Antibody mutations at the surface of a PqqD family protein

The target is a PqqD family protein from Nitrobacteraceae, or possibly one domain of it. Its site is a mostly helical surface, where charged residues surround a hydrophobic patch, together with the C-terminal loop.

Target sequence: MKSCVVFRPNPPKLFMLNLNAWLIFELCDGSSPDHVAQRYRKSVADQMSEREADRHLTIGIKNLHDQGLIELKVTD

Starting antibody Fv: VH: QVQLVQSGAEVKKPGASVKVSCKAFGYTSTLYFIHWVRQAPGQGLEWVGWINIYDGQTRYAQKFQGRVTMTRDTSISTAYMELSRLRSDDTAVYYCARSEVIFFGILDSWGQGTMVTVSS VL: DIQMTQSPSSVSASVGDRVTIACQASQYIDSNLNWYQQRPGKAPQLLIYKAYILESGVPSRFSGSGSGTDFTLTINSLQPEDFATYYCQQGYSLRGTFGGGTKLEIK

Backbone model:
Amino acid sequence: MKSCVVFRPNPPKLFMLNLNAWLIFELCDGSSPDHVAQRYRKSVADQMSEREADRHLTIGIKNLHDQGLIELKVTD
Amino acid sequence: QVQLVQSGAEVKKPGASVKVSCKAFGYTSTLYFIHWVRQAPGQGLEWVGWINIYDGQTRYAQKFQGRVTMTRDTSISTAYMELSRLRSDDTAVYYCARSEVIFFGILDSWGQGTMVTVSS
Amino acid sequence: DIQMTQSPSSVSASVGDRVTIACQASQYIDSNLNWYQQRPGKAPQLLIYKAYILESGVPSRFSGSGSGTDFTLTINSLQPEDFATYYCQQGYSLRGTFGGGTKLEIK
Repeated sequence: MKSCVVFRPNPPKLFMLNLNAWLIFELCDGSSPDHVAQRYRKSVADQMSEREADRHLTIGIKNLHDQGLIELKVTD
Repeated sequence: QVQLVQSGAEVKKPGASVKVSCKAFGYTSTLYFIHWVRQAPGQGLEWVGWINIYDGQTRYAQKFQGRVTMTRDTSISTAYMELSRLRSDDTAVYYCARSEVIFFGILDSWGQGTMVTVSS
Repeated sequence: DIQMTQSPSSVSASVGDRVTIACQASQYIDSNLNWYQQRPGKAPQLLIYKAYILESGVPSRFSGSGSGTDFTLTINSLQPEDFATYYCQQGYSLRGTFGGGTKLEIK
């Protein structure tokens, strides 16, 4: 079993990320959503279809955002 | 699975306003856009605008700028489109459709449509 | 705004036929082209996004291709439920725009 421990400082909390959540967290580096999606699809191509990859990415990003681990901004 | 349910048909006179609602079911996040798209009888699809459910930011097609207002109430998962100074050529079915923040512009769920008839 | 041109505006075909619908963008949109099916009296439904990715539940007889400005939707072995109007739409800009539609009619 593989996981990553992440600390959120405000409010303080520790999170345990499974491999998928950890991968998604690392991909959210400020790149555009299209760029993140392309890299995620490539990373999981041997495990699932591109439609399934996009669904998993959406769920993972929602969860990370709801936990305060990433931010999402809409820019022109 | 997201389901979008719209308010019922409206009949209006020229010069009036109409406000259409779009309630989202089955989606617990606010990380999505609601787009409004209309279709006049026998015609194609025309984008009206969108609202970002998370922060309330809006963008309108130029032809509707000044006549359309899009709002939302996140406590009841509902988006609204209000179109003022109605004309007969505003007669159309008005659809709401969702796109997720990270897959912007991909309209993956649609409401059933709301017929708005503007007649003198 | 980005103009989307669909062709043909209508096509007549028989069950079992292969049909191809074209969509052209007025400027480069990479692969940000989506396809929708609208059956008579119904709301549109997403078929294909990002030019080639099938939405969940869409039969494999549907396929999409293209990038840049020229895109196609292909329906192999046409079925009775496929007689509908098809729209392309660009998701490249914040002001998404639709093609004029292609009506697929029974011959």

Residues are numbered sequentially along each chain; antibody residues are labelled heavy or light, and unlabelled ones are the target's. Nothing was measured, and all structures and changes in binding are computed predictions.

Initially, heavy I102 lies against L57, T58 and I61, heavy F103 against A37 and D54, and heavy L31 against H65 and L72. Light CDR-L2 and the adjoining light Y49 meet the charged D34, E50, R51 and D54.

(1) Heavy I102F, in CDR-H3, raises predicted affinity and becomes the running best. The phenylalanine keeps L57 and I61, gives up T58 and adds P33, V36 and L72, suggesting that a ring fills the hydrophobic patch better. Heavy V101 also gains L72, and light L94 gains V74.

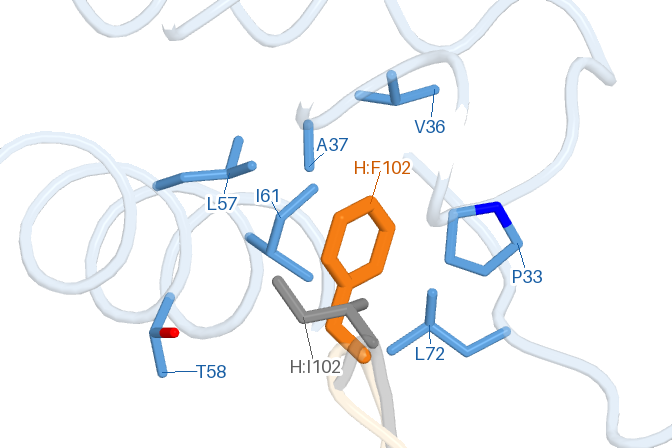
Heavy I102F among P33, V36, L57, I61 and L72, with the old side chain gray, the new orange and target residues blue. Dashes in these pictures mark polar contacts in a single prediction; only those that persist from model to model count as bonds in the text.

(2) Light L54K, in CDR-L2, leaves predicted affinity about level and is not kept. Both side chains only graze R51, while light D30 now lies near the similarly charged D34.

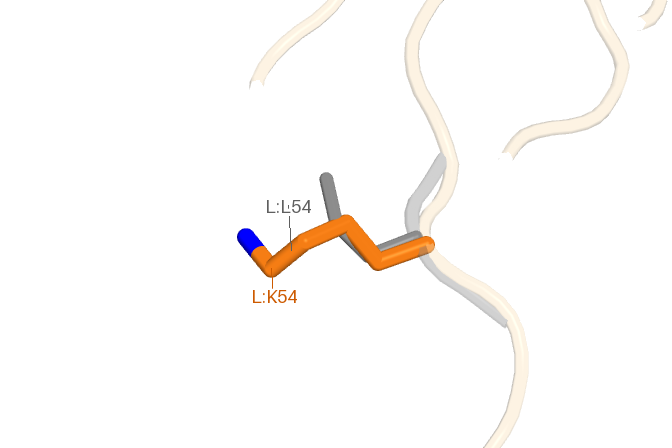
Light L54K, with no target residue near enough to draw.

(3) Heavy L31I in CDR-H1, with heavy F102I and F103Y, is strongly disfavored by the calculation. The antibody can no longer be placed reliably. Undoing the first mutation probably contributes, but all three positions supplied packing, and their effects cannot be separated.

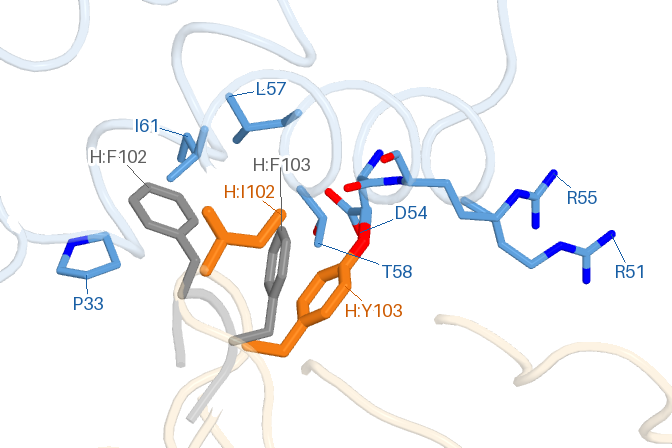
Heavy F102I and F103Y beside P33, D54, L57, T58 and I61.

(4) With heavy F102D and light N32D, in CDR-L1, predicted affinity falls steeply. No dependable complex emerges. One aspartate would put charge in the hydrophobic patch and the other would lie near D34, so both are plausible liabilities.

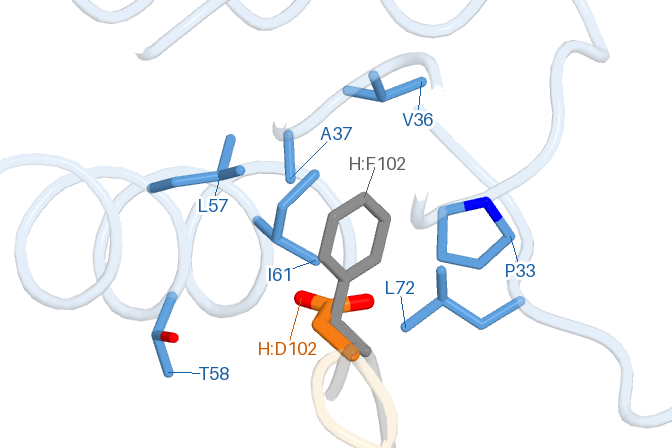
Heavy F102D laid onto the earlier pose, near P33, V36, L57 and I61.

(5) Heavy N52Y in CDR-H2 and light L94Y in CDR-L3 make little computed difference and are set aside. Heavy Y52 firms up a marginal contact with V74, while light Y94 trades V74 for T75 and D76, hydrogen bonding to the T75 backbone. Heavy V101 loses L72, which may offset these gains.

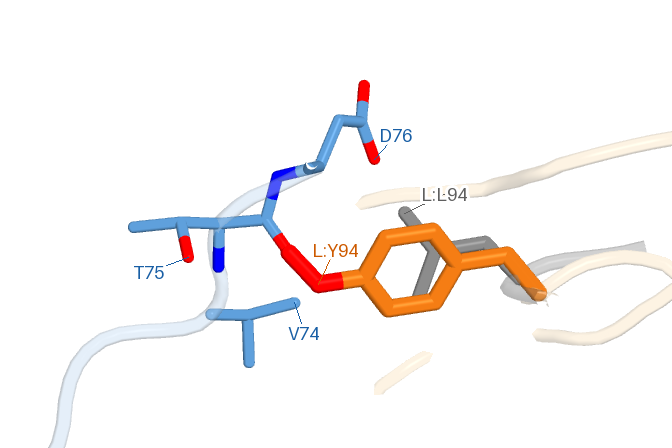
Light L94Y beside V74, T75 and D76.

(6) The calculation favors heavy Y54T, heavy E100Q and light S56Y, and all three are carried forward. In CDR-L2, light Y56 lies against R51 and R55, where serine merely brushed R51. Aromatic rings pair well with arginine, which may outweigh the loss of H65 packing at heavy 54 and of the T58 hydrogen bond at heavy 100, although no mutation is tested alone.

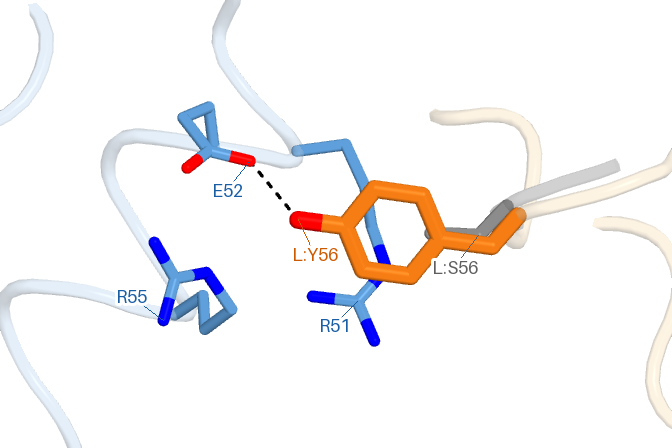
Light S56Y beside R51, E52 and R55.

(7) Heavy F104R, in CDR-H3, with light Y56S is roughly neutral in the calculation, so the running best stands. Arginine hydrogen bonds to the T75 backbone, where phenylalanine had no stable partner. This may balance the packing lost at light 56 and between light L94 and V74.

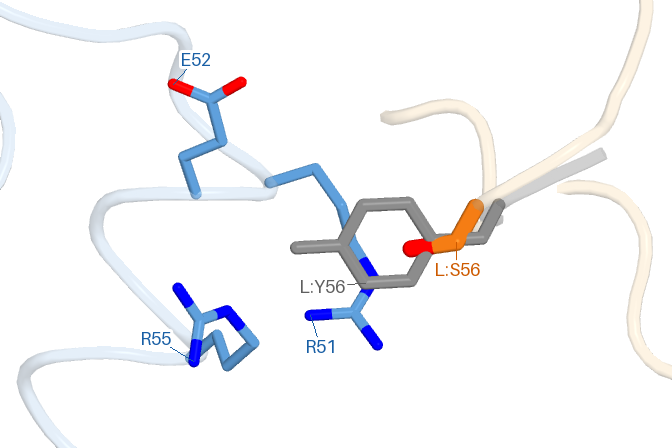
Light Y56S near R51, E52 and R55.

(8) Predicted affinity falls with heavy F103Y, light Y52K and light Y56S. Heavy Y103 adds hydrogen bonds to D54 and exchanges L57 for T58. However, light K52 loses the tyrosine's hydrogen bond and packing with E50, and light S56 retains only a trace of contact with R51. These losses may dominate.

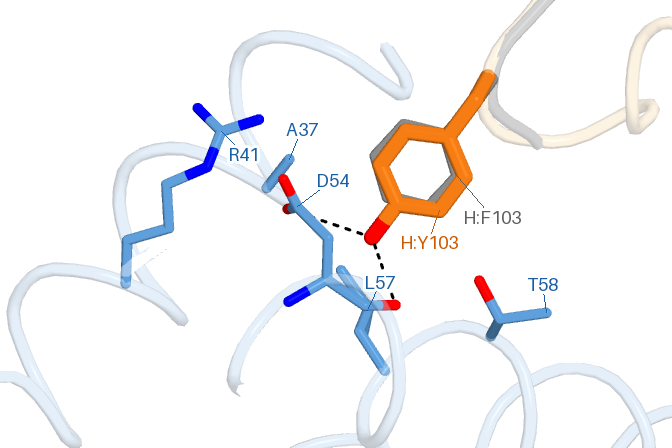
Heavy F103Y among A37, D54, L57 and T58.

(9) Heavy F102Y with light L94G is disfavored by the calculation. Tyrosine preserves the ring's contacts and reaches L72, but its hydroxyl may suit the nonpolar surroundings poorly. Alternatively, the cost may lie in lost packing, since glycine largely abandons V74 and D76 and heavy V101 leaves L72.

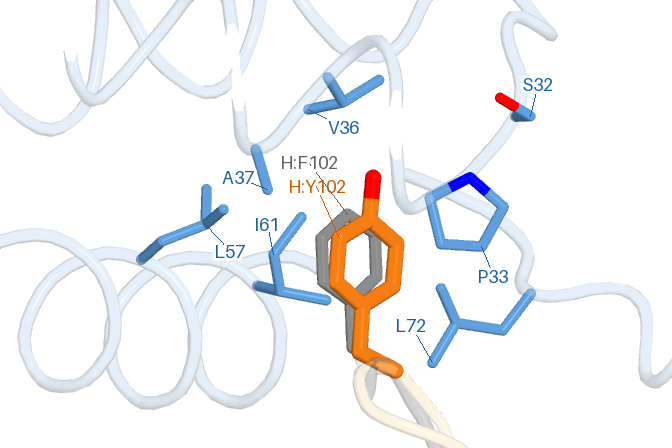
Heavy F102Y among P33, V36, L57, I61 and L72.

(10) Heavy R59Y in CDR-H2 and light Y49F in the framework sharply lower predicted affinity. The binding orientation becomes uncertain. Heavy R59 formed a salt bridge with D76 and light Y49 a hydrogen bond with D54, so removing either the charge or the hydroxyl could be responsible.

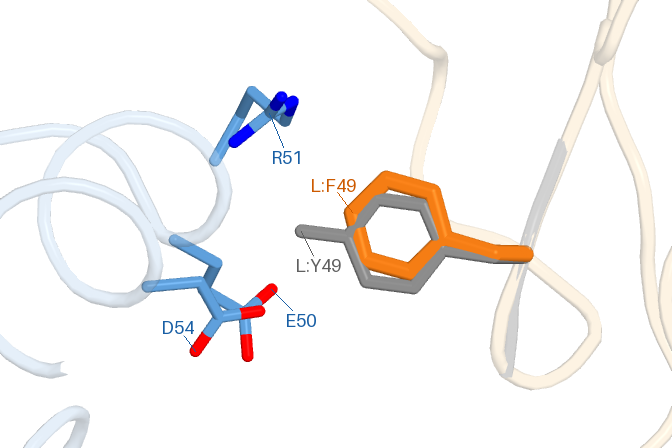
Light Y49F laid onto the earlier pose, near E50, R51 and D54.

(11) The calculation strongly disfavors heavy Q100H with heavy F102L. It yields no trustworthy placement. Leucine may cover P33, V36, L57 and I61 less fully than the ring, though histidine, replacing a glutamine that skimmed T58, may also interfere.

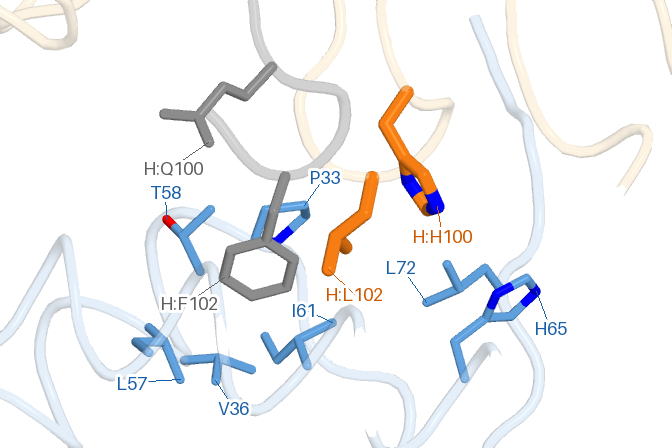
Heavy F102L and Q100H near P33, V36, L57, T58 and I61.

(12) With heavy F104I and light Y56S, predicted affinity falls. Isoleucine gains V74 and heavy Q100 settles against T58, while light S56 keeps R51 but loses R55. Design 7 differs only in having arginine at heavy 104, which suggests that its backbone hydrogen bond is worth more than this packing.

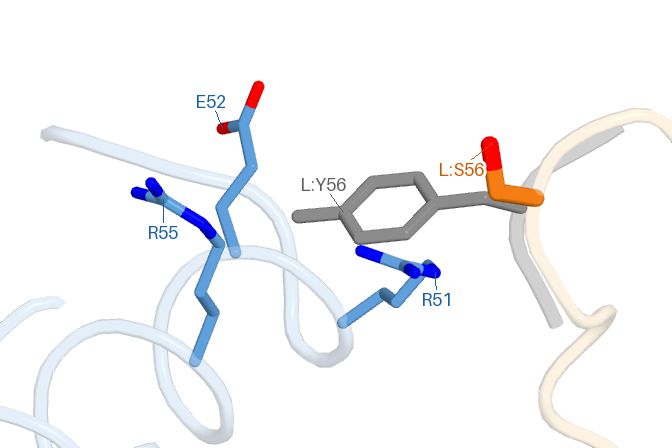
Light Y56S alongside R51, E52 and R55.

(13) Light Y49H with light L54W brings a large fall in predicted affinity. The new contacts cannot be assigned reliably. Histidine may fail to reproduce the tyrosine's hold on R51 and D54, or tryptophan may crowd a loop position that scarcely met the target.

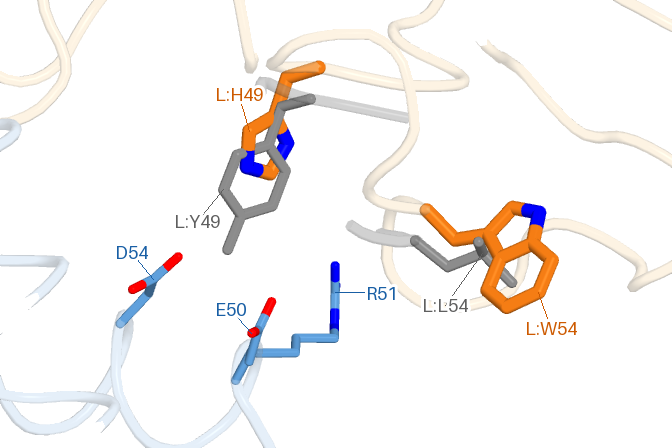
Light Y49H and L54W beside E50, R51 and D54.

(14) Heavy L31K alone is strongly disfavored by the calculation. The complex becomes poorly defined. Leucine rested on K62, H65 and L72, so lysine probably weakens nonpolar packing while bringing a positive charge near K62.

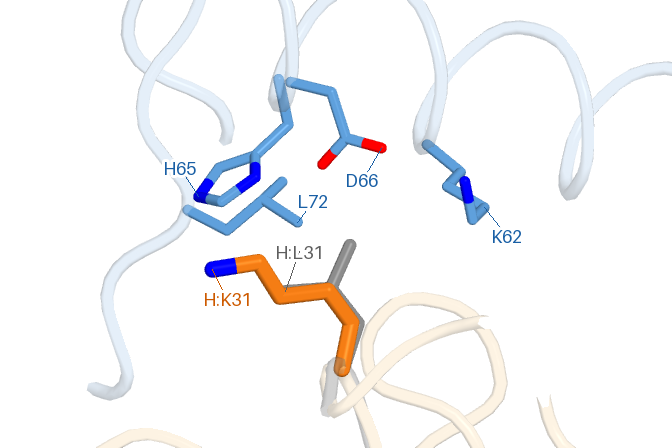
Heavy L31K laid onto the earlier pose, near K62, H65 and L72.

(15) Predicted affinity rises with light Y52R and light G96L, and both join the running best. Arginine replaces the tyrosine's hydrogen bond to E50 with a salt bridge, a plausible gain despite the nearby R41. Heavy Q100 gains packing with T58, and light L94 loses V74. Neither residue at light 96, in CDR-L3, holds a contact, so any contribution from it is unexplained.

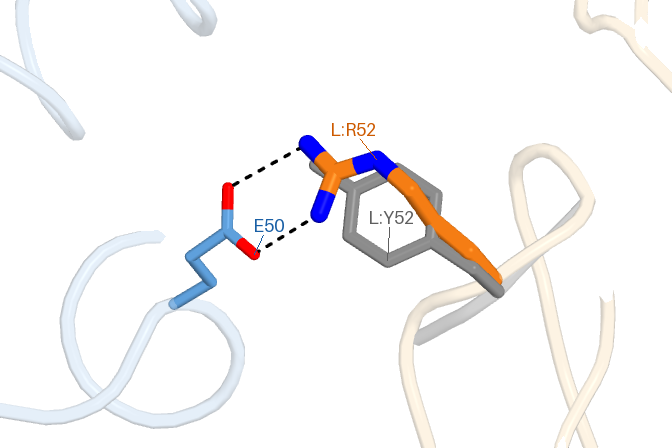
Light Y52R beside E50.

(16) Heavy F104R with light L94Y is favored by the calculation and retained. The arginine again bonds to the T75 backbone, and tyrosine keeps leucine's contact with D76. Light N32 gains a hydrogen bond to D34, light Y56 reaches E52 and light R52 is no longer close to R41, although heavy V101 loses L72. Each mutation appeared earlier in a neutral design, so the accompanying residues seem to matter.

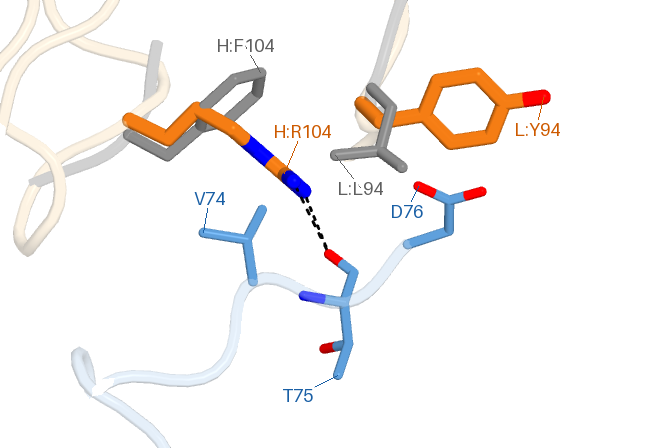
Light L94Y and heavy F104R beside V74, T75 and D76.

(17) Heavy F103W with light Y49N lowers predicted affinity greatly. Tryptophan keeps A37 and D54 and adds a hydrogen bond to T58, but asparagine loses both R51 and D54. Heavy S29, heavy Q100 and light I53 each shed a contact too. As in designs 10 and 13, losing light Y49 is a likely cause, though it never changes alone.

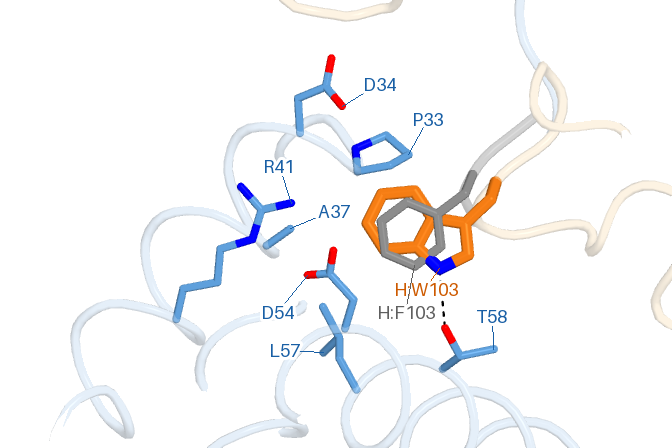
Heavy F103W among A37, D54, L57 and T58.

Design 16 is the overall best, with predicted affinity far above the starting design's and an interface modelled with moderate confidence. It carries heavy Y54T, E100Q, I102F and F104R, and light Y52R, S56Y, L94Y and G96L.

Final Fv: VH: QVQLVQSGAEVKKPGASVKVSCKAFGYTSTLYFIHWVRQAPGQGLEWVGWINITDGQTRYAQKFQGRVTMTRDTSISTAYMELSRLRSDDTAVYYCARSQVFFRGILDSWGQGTMVTVSS VL: DIQMTQSPSSVSASVGDRVTIACQASQYIDSNLNWYQQRPGKAPQLLIYKARILEYGVPSRFSGSGSGTDFTLTINSLQPEDFATYYCQQGYSYRLTFGGGTKLEIK

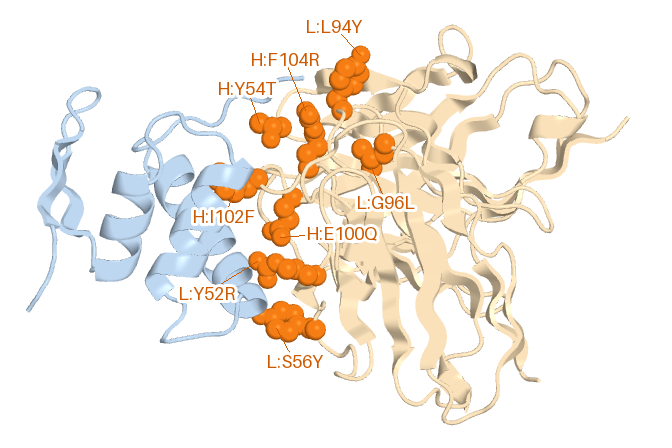
The final complex, with the target pale blue, the antibody pale orange and side chains that differ from the start as orange spheres.

The predictions favor a hydrophobic centre, with phenylalanine at heavy 102 over P33, V36, L57 and I61, and leucine at heavy 31 against K62, H65 and L72. Single mutations support both choices. Heavy F103 adds packing against A37 and D54.

Around this centre, on evidence from combined mutations, they favor tyrosine at light 49 for R51 and D54, tyrosine at light 56 for R51, E52 and R55, and arginine at heavy 104 for the T75 backbone. Complementary charges complete the rim: light R52 with E50, light K50 with D34, light E55 with R51 and heavy R59 with D76. The predictions argue against charge in the centre, smaller side chains at heavy 102 and replacing light Y49, and against buying new hydrogen bonds at heavy 103 while giving up established light-chain contacts.